The starting design is a 66-residue minibinder with two helices, set against a cyclic nucleotide-binding domain-containing protein from Alphaproteobacteria.

Target sequence: MELAKVATATTQFLPFLDPAEESALLAAAPVKSFARDQVVFEQNVSLRAIFLVDDGSVRVERQDRGAMIPIAVLGAGEFFGEMSFVDGTPTSARVIADEPTRLRVIDTATVDSLTKADPGFAARLYRSIAAILAERLRLTSMRAYGDQSWG

Starting binder: KLSDEDLAKLYKAAIKLISKNPKELIEFLNSSSSKSSEEISKFIKEKNEEVEKLFKEMDELIEKSQ

This is the structural model for those sequences.
């Protein structure tokens, strides 16, 4: 499987990591599989991981006063969970597999280990995530609202 | 001047700011009145400008620290 397929479907996958760093991150991140409609995580839970969609898709939903509000659908190469990962706040939405889906799980221990080996790793990872989120926001202006990454 | 640790903190803060935009957009759309496509575009444009300004300020800080 090509690294581009594993990481993202776009040329903007983690743009500030070099290919060796990207490979090391993906090799260190365990893969978890989910069946259609299986909950990846619930809203308002404590969670410190970034999830990368390796294959399949997930839907992001927010429960608000008895109504389920659809937020986004995320496919291969996209990620979620970044907000809770960086600041430790509870998850803001639930995430559910929309089809059979494989996710790579990047937890704090993985990032810490790679940063110990190369002190600049975390900064380059976080810069990459920030850049992708900014680009997604820019594209959203062309579609009214939509597929913002959720954590 | 900026350590790798300080850079990581800086970009984590940028992630936090950018990640608020989906929530703020939903709150904007859920207000008591319908929003036109022009109003939605203006809201998103303002958020994009905030993000662009953030990256400019971060780049200037990093450059000055060399």
């Amino acid at each position: 499987m090509e690294l581009a397929k594993v990481a993202t479907a776009t040329t903007q996958f983690l743009p500030f990591l070099d290919p060796a760093e990207e490979s090391a991150l993906l090799a260190a991140a365990p893969v978890k599989s989910f069946a259609r409609d299986q909950v990846v995580f619930e809203q308002n839970v404590s969670l410190r991981a970034i999830f990368l969609v390796d294959d399949g898709s997930v839907r992001v939903e927010r429960q608000d006063r008895g109504a389920m509000i659809p937020i986004a659908v995320l496919g291969a190469g996209e990620f979620f969970g970044e907000m809770s990962f960086v600041d430790g706040t509870p998850t803001s939405a639930r995430v559910i597999a929309d089809e059979p889906t494989r996710l790579r799980v990047i937890d704090t221990a993985t990032v810490d280990s790679l940063t110990k080996a190369d002190p600049g790793f975390a900064a380059r990872l976080y810069r990459s995530i920030a850049a992708i989120l900014a680009e997604r926001l820019r594209l959203t202006s062309m579609r009214a609202y939509g597929d913002q990454s959720w954590g | 001047k900026l350590s790798d640790e300080d850079l990581a903190k800086l970009y984590k803060a940028a992630i936090k700011l950018i990640s608020k935009n989906p929530k703020e957009l939903i709150e904007f759309l859920n207000s008591s009145s319908s929003k036109s496509s022009e109003e939605i575009s203006k809201f998103i444009k303002e958020k994009n400008e905030e993000v662009e300004k953030l990256f400019k300020e971060m780049d200037e800080l990093i450059e000055k620290s060399q």

Helix 1 makes most of the contacts. Its Ala8, Tyr11, Ile15, Ile18 and Asn21 follow a largely nonpolar helical face of the target from Ala122 to Leu137, while Lys12 and Lys16 reach target Val86 and Met83. Helix 2 adds Ile44, Asn48, Val51 and Phe55, which meet the target between Ala130 and Ser141.

All structures and binding changes here are computed predictions, not measurements. Each candidate mutates the best binder so far, called the baseline, and is compared with it.

## Candidate 1: position 18

Lysine in place of Ile18 is predicted to be strongly deleterious. The isoleucine sits against target Ala130, Leu133 and Ala134, whereas the mutant has no reliable modelled placement. The likely cost is burying a charge on a nonpolar patch with nothing to neutralize it.

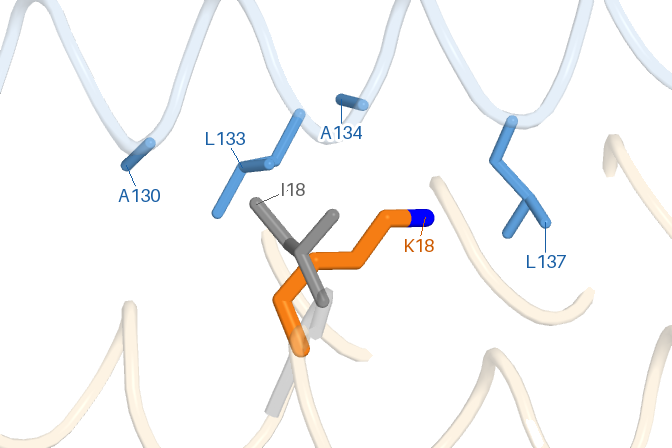
Lysine (orange) in place of Ile18 (gray), with target Ala130, Leu133, Ala134 and Leu137 in blue. Throughout, dashed lines are the polar contacts of just the one model drawn; the discussion ignores those that don't recur across predictions.

## Candidate 2: positions 11, 18 and 44

Tryptophan in place of Tyr11, alanine in place of Ile18 and lysine in place of Ile44 are together expected to hurt. In the baseline, Tyr11 hydrogen-bonds to target Arg127 and Ile44 touches target Ser141. Alanine may leave the patch beneath position 18 underfilled, but the new geometry is uncertain and the three effects cannot be separated.

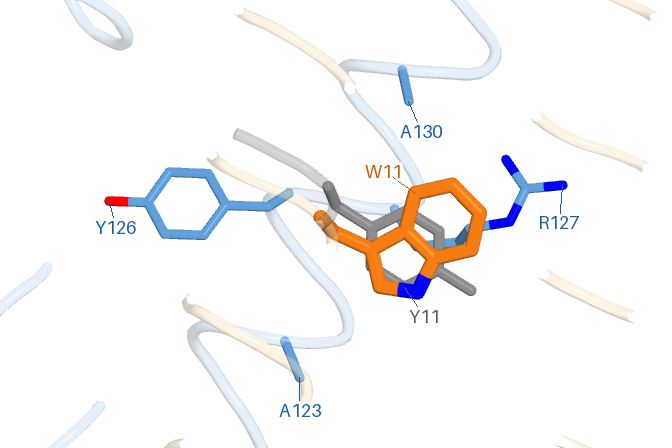
Tryptophan in place of Tyr11, near target Tyr126 and Arg127.

## Candidate 3: positions 8 and 16

With leucine in place of Ala8 and asparagine in place of Lys16, binding is predicted to be severely impaired. Ala8 fits against target Ala122, Ala123 and Tyr126, where leucine may be too bulky, and asparagine may fall short of target Met83. Without a dependable model of this complex, both ideas remain conjecture.

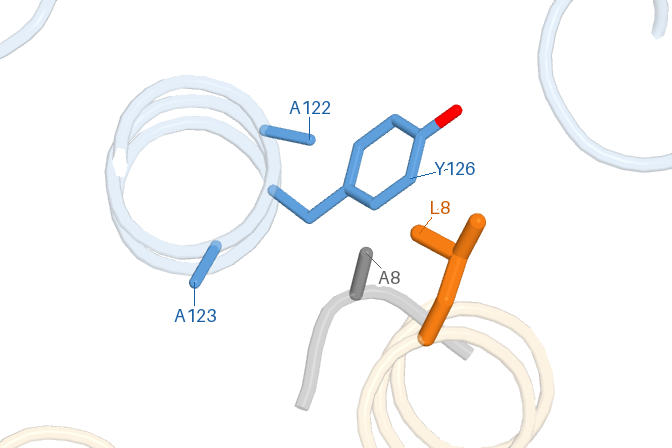
Leucine in place of Ala8, beside target Ala122, Ala123 and Tyr126.

## Candidate 4: positions 18 and 55

Valine in place of Ile18 and tryptophan in place of Phe55 are predicted to destabilize the complex. Both original residues touch target Ala130, one from each binder helix. Shrinking one while enlarging the other could spoil their shared fit, though the mutant's contacts cannot be assigned.

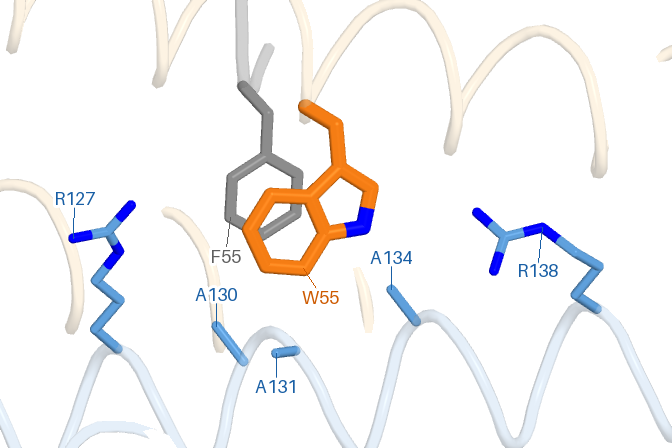
Tryptophan in place of Phe55, near target Ala130, Ala131 and Ala134.

## Candidate 5: positions 7, 12 and 21

Phenylalanine in place of Leu7, leucine in place of Lys12 and glutamine in place of Asn21 are predicted to impair binding. Originally, Leu7 grazes target Ala123, Lys12 lies against target Val86 and Tyr126, and Asn21 meets target Leu137. The mutant cannot be placed with confidence, so the cause is unresolved. Note that lysine's long hydrocarbon stem can already provide nonpolar contact.

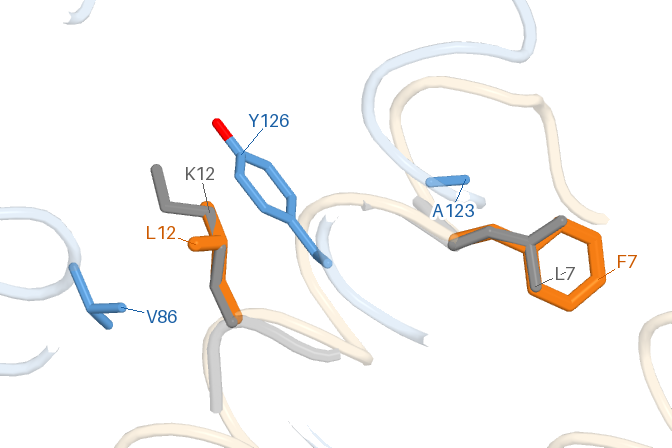
Leucine in place of Lys12 and phenylalanine in place of Leu7, with target Val86, Ala123 and Tyr126.

## Candidate 6: positions 15 and 31

Valine in place of Ile15 and arginine in place of Ser31 are predicted to be beneficial, and both enter the baseline. Valine keeps isoleucine's contacts with target Val86, Tyr126, Ile129 and Ala130 but lets go of Glu82, and binder Ala8 loses target Tyr126. Late in helix 1, where serine had no steady partner, arginine just reaches target Arg65. An easier fit at 15 or a longer reach at 31 might contribute, but the contacts do not clearly explain the gain.

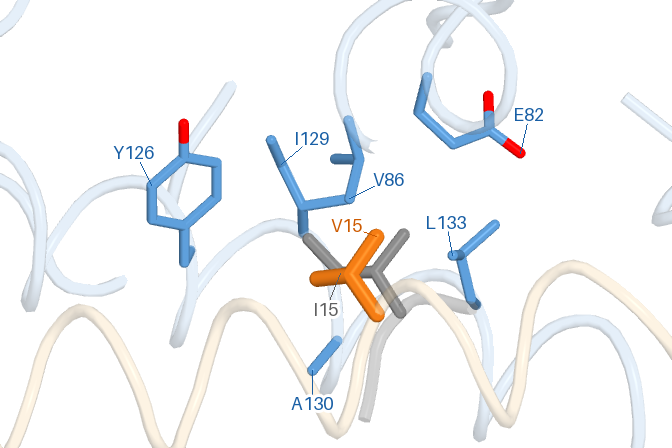
Valine in place of Ile15, among target Val86, Tyr126, Ile129 and Ala130.

## Candidate 7: position 37

Lysine in place of Ser37 is predicted to be neutral and is not kept. This helix 2 serine has no lasting contact with the target, and lysine only brushes target Gln148, probably too lightly to matter.

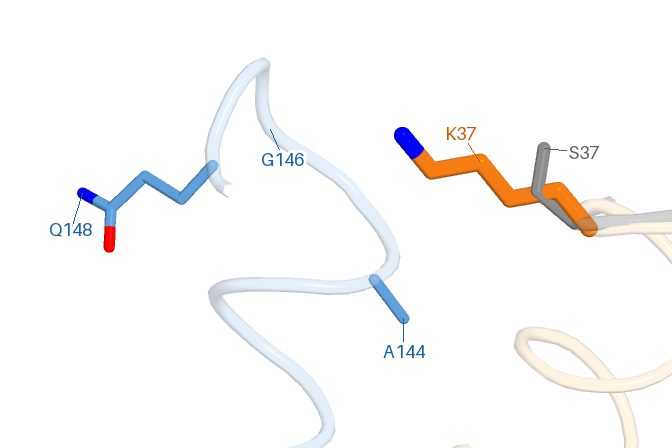
Lysine in place of Ser37, near target Ala144, Gly146 and Gln148.

## Candidate 8: positions 7 and 48

Phenylalanine in place of both Leu7 and Asn48 is expected to hurt greatly. Leu7 is peripheral, but Asn48 rests on target Leu137 and Arg138 and hydrogen-bonds to the latter's backbone. Phenylalanine cannot make that bond and needs more room. This is a plausible cause, although no trustworthy bound structure emerges and position 7 may share the blame.

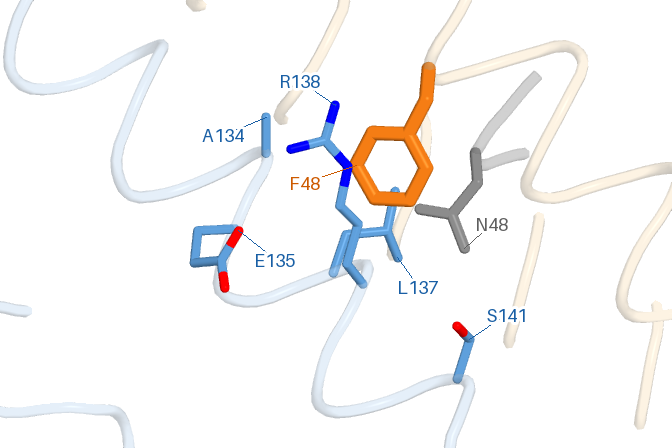
Phenylalanine in place of Asn48, with target Leu137, Arg138 and Ser141.

## Candidate 9: positions 12 and 16

Isoleucine in place of Lys12 and tryptophan in place of Lys16 are predicted to destabilize the complex sharply. In the current baseline both lysines touch target Val86, with Lys12 also on target Tyr126 and Lys16 on target Asp87. Flexible, positively charged side chains may suit this partly acidic edge better than bulky nonpolar ones, but where the replacements would sit is unclear.

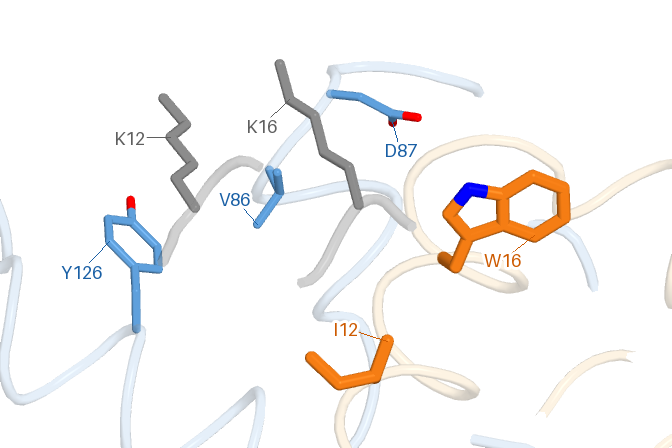
Isoleucine in place of Lys12 and tryptophan in place of Lys16, overlaid on the baseline pose beside target Val86, Asp87 and Tyr126.

## Candidate 10: position 22

Leucine in place of Pro22 is predicted to improve binding greatly, and it joins the baseline. The proline has no steady target contact at this stage, whereas leucine settles against target Arg136 and Leu137. The binder also shifts, bringing its Leu25 onto target Leu137 and Thr140 and its Leu29 onto target Ala144. In exchange, Asn21 leaves target Leu137, Val51 leaves target Ala134, and Asn48 loses its bond to the target backbone.

Proline lacks the amide hydrogen needed for helical hydrogen bonding, so leucine may both regularize helix 1 and supply a nonpolar anchor.

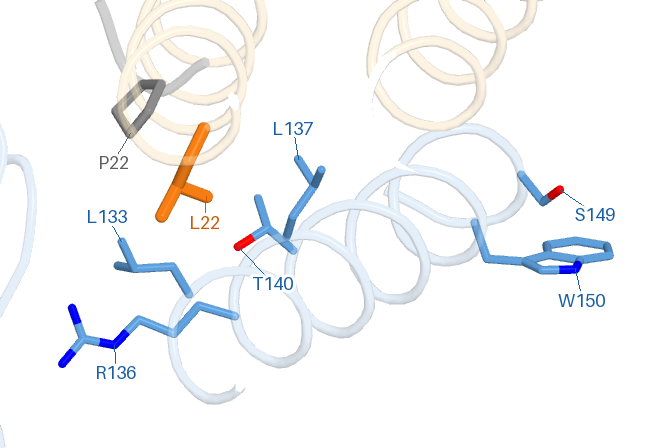
Leucine in place of Pro22, with target Leu133, Arg136, Leu137 and Thr140.

## Candidate 11: positions 11, 30 and 34

Tryptophan in place of Tyr11, tyrosine in place of Asn30 and glutamate in place of Ser34 are expected to help, and all three are carried forward. Tryptophan gives up the hydrogen bond to target Arg127 but still covers that residue and Tyr126, and adds Ala130. Tyr30 lies firmly on target Ile69 and Pro70, which asparagine only skimmed. Position 34, in the loop, remains without a steady partner. Elsewhere, binder Phe55 gains target Ala130 and binder Ser19 loses target Met83.

Broader aromatic contact is a reasonable explanation, though no single mutation can be credited. Candidate 2 contained the same tryptophan, a reminder not to judge a mutation by its group.

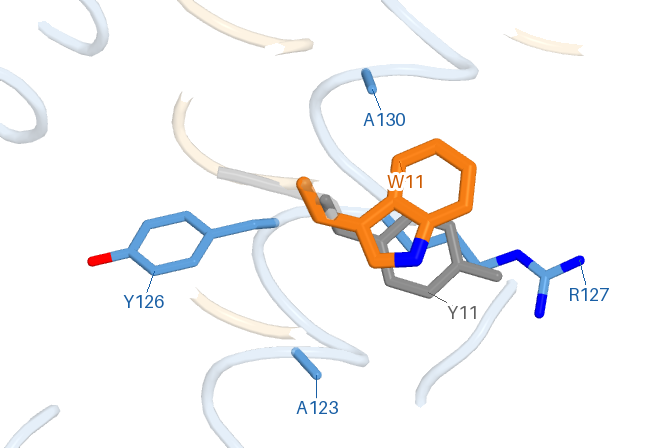
Tryptophan in place of Tyr11, with target Tyr126, Arg127 and Ala130.

## Candidate 12: positions 23, 31 and 41

Leucine in place of Lys23, histidine in place of Arg31 and lysine in place of Ser41 are predicted to be neutral overall, so the baseline stands. Leu23 gains contact with target Arg62 and Ile71. However, histidine forfeits the salt bridge that Arg31 now makes with target Asp64, and binder Glu27 comes close to that same negative charge. Position 41 trades a backbone hydrogen bond with target Tyr145 for packing. Gains and losses may cancel.

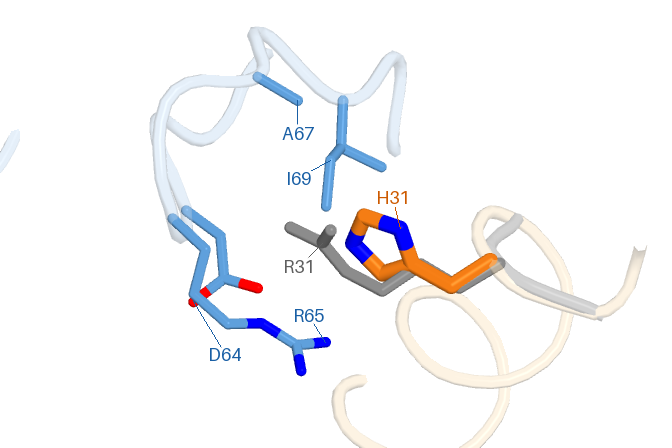
Histidine in place of Arg31, near target Asp64, Arg65 and Ile69.

## Candidate 13: positions 7, 41 and 42

Little change in binding is expected from isoleucine in place of Leu7, lysine in place of Ser41 and glutamate in place of Lys42, and none is retained. Ile7 makes fuller contact with target Ala123, Lys41 again swaps the hydrogen bond with target Tyr145 for packing, and position 42 stays off the interface. These look like minor exchanges at the margins.

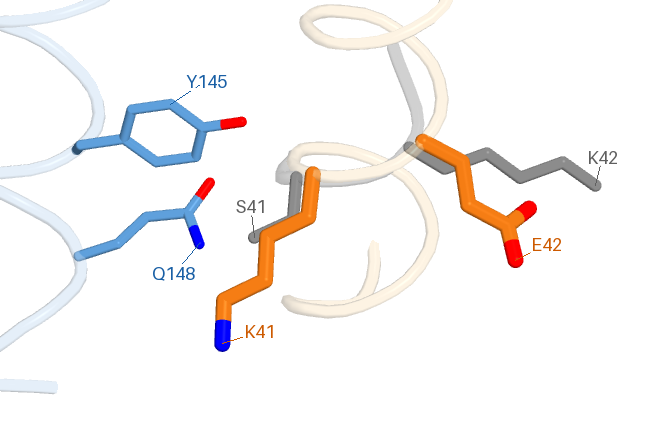
Lysine in place of Ser41 and glutamate in place of Lys42, with target Tyr145 and Gln148.

## Candidate 14: positions 15, 18 and 31

Isoleucine in place of Val15, leucine in place of Ile18 and serine in place of Arg31 are predicted to be deleterious. Ile15 adds target Leu133 and Leu18 keeps the same partners, but serine loses the salt bridge to target Asp64, and binder Leu25 and Asn48 both come off target Leu137. Those losses may outweigh the added contact. The result agrees with candidate 6, whose mutations are reversed here.

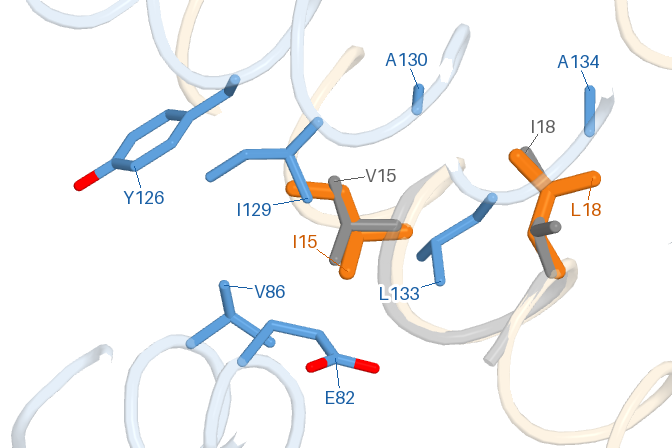
Isoleucine in place of Val15 and leucine in place of Ile18, with target Val86, Ala130, Leu133 and Ala134.

## Candidate 15: positions 29 and 44

Isoleucine in place of Leu29 and leucine in place of Ile44 are predicted to impair binding. Position 29 still meets target Ala144, and position 44 still meets target Ser141 and Tyr145, while binder Val51 moves from target Leu137 to Ala134. The contacts explain little, but these isomers branch differently and may fit less snugly.

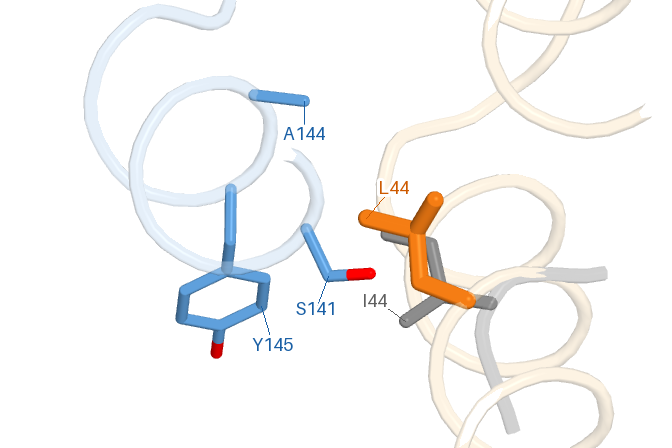
Leucine in place of Ile44, beside target Ser141, Ala144 and Tyr145.

## Candidate 16: positions 8, 18 and 48

Glycine in place of Ala8, methionine in place of Ile18 and serine in place of Asn48 are expected to hurt. Glycine loses alanine's close fit against target Ala122 and Ala123, and methionine misses target Ala130. Serine keeps neither asparagine's contact with target Leu137 nor its current hydrogen bond to target Ser141. Any of these losses could contribute, as could glycine's tendency to loosen helices.

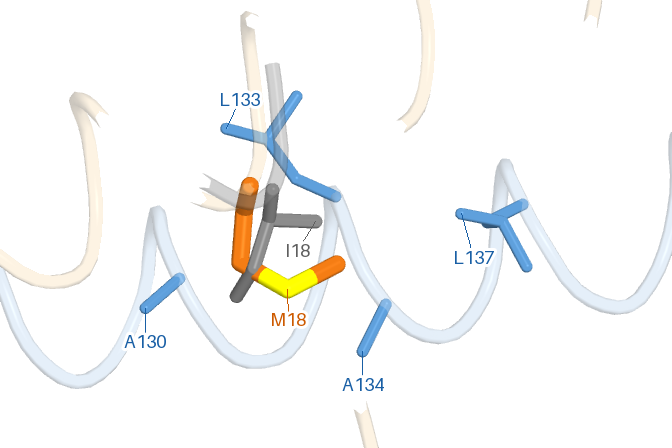
Methionine in place of Ile18, with target Ala130, Leu133 and Ala134.

## The resulting design

Candidate 11 is the best overall and is predicted to bind far better than the start, with a confidently modelled interface. Its new residues are Trp11, Val15, Leu22, Tyr30, Arg31 and Glu34.

Final binder: KLSDEDLAKLWKAAVKLISKNLKELIEFLYRSSEKSSEEISKFIKEKNEEVEKLFKEMDELIEKSQ

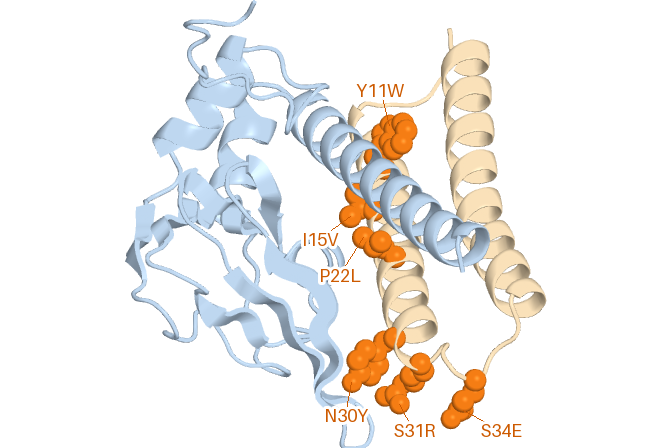
The whole final complex, with the target pale blue, the binder pale orange and side chains that differ from the start as orange spheres.

The predictions favor a nonpolar stripe along binder helix 1, facing the target from Ala122 to Ala144: small Ala8, an aromatic at 11, compact Val15, Ile18, and leucines at 22, 25 and 29. Leu22 is the only improvement isolated by a single mutation. Beside the stripe, the favored design keeps lysines at 12 and 16, lays Tyr30 on target Ile69 and Pro70, and pairs Arg31 with target Asp64. Helix 2 supports it with Ile44, Phe55 and a hydrogen-bonding Asn48.

The clearest things to avoid are lysine at 18 and proline at 22. Less certainly, because the mutations came in groups, the predictions also disfavor resizing positions 8, 18 or 48, swapping isomers at 29 and 44, and replacing the lysines at 12 and 16 with nonpolar residues.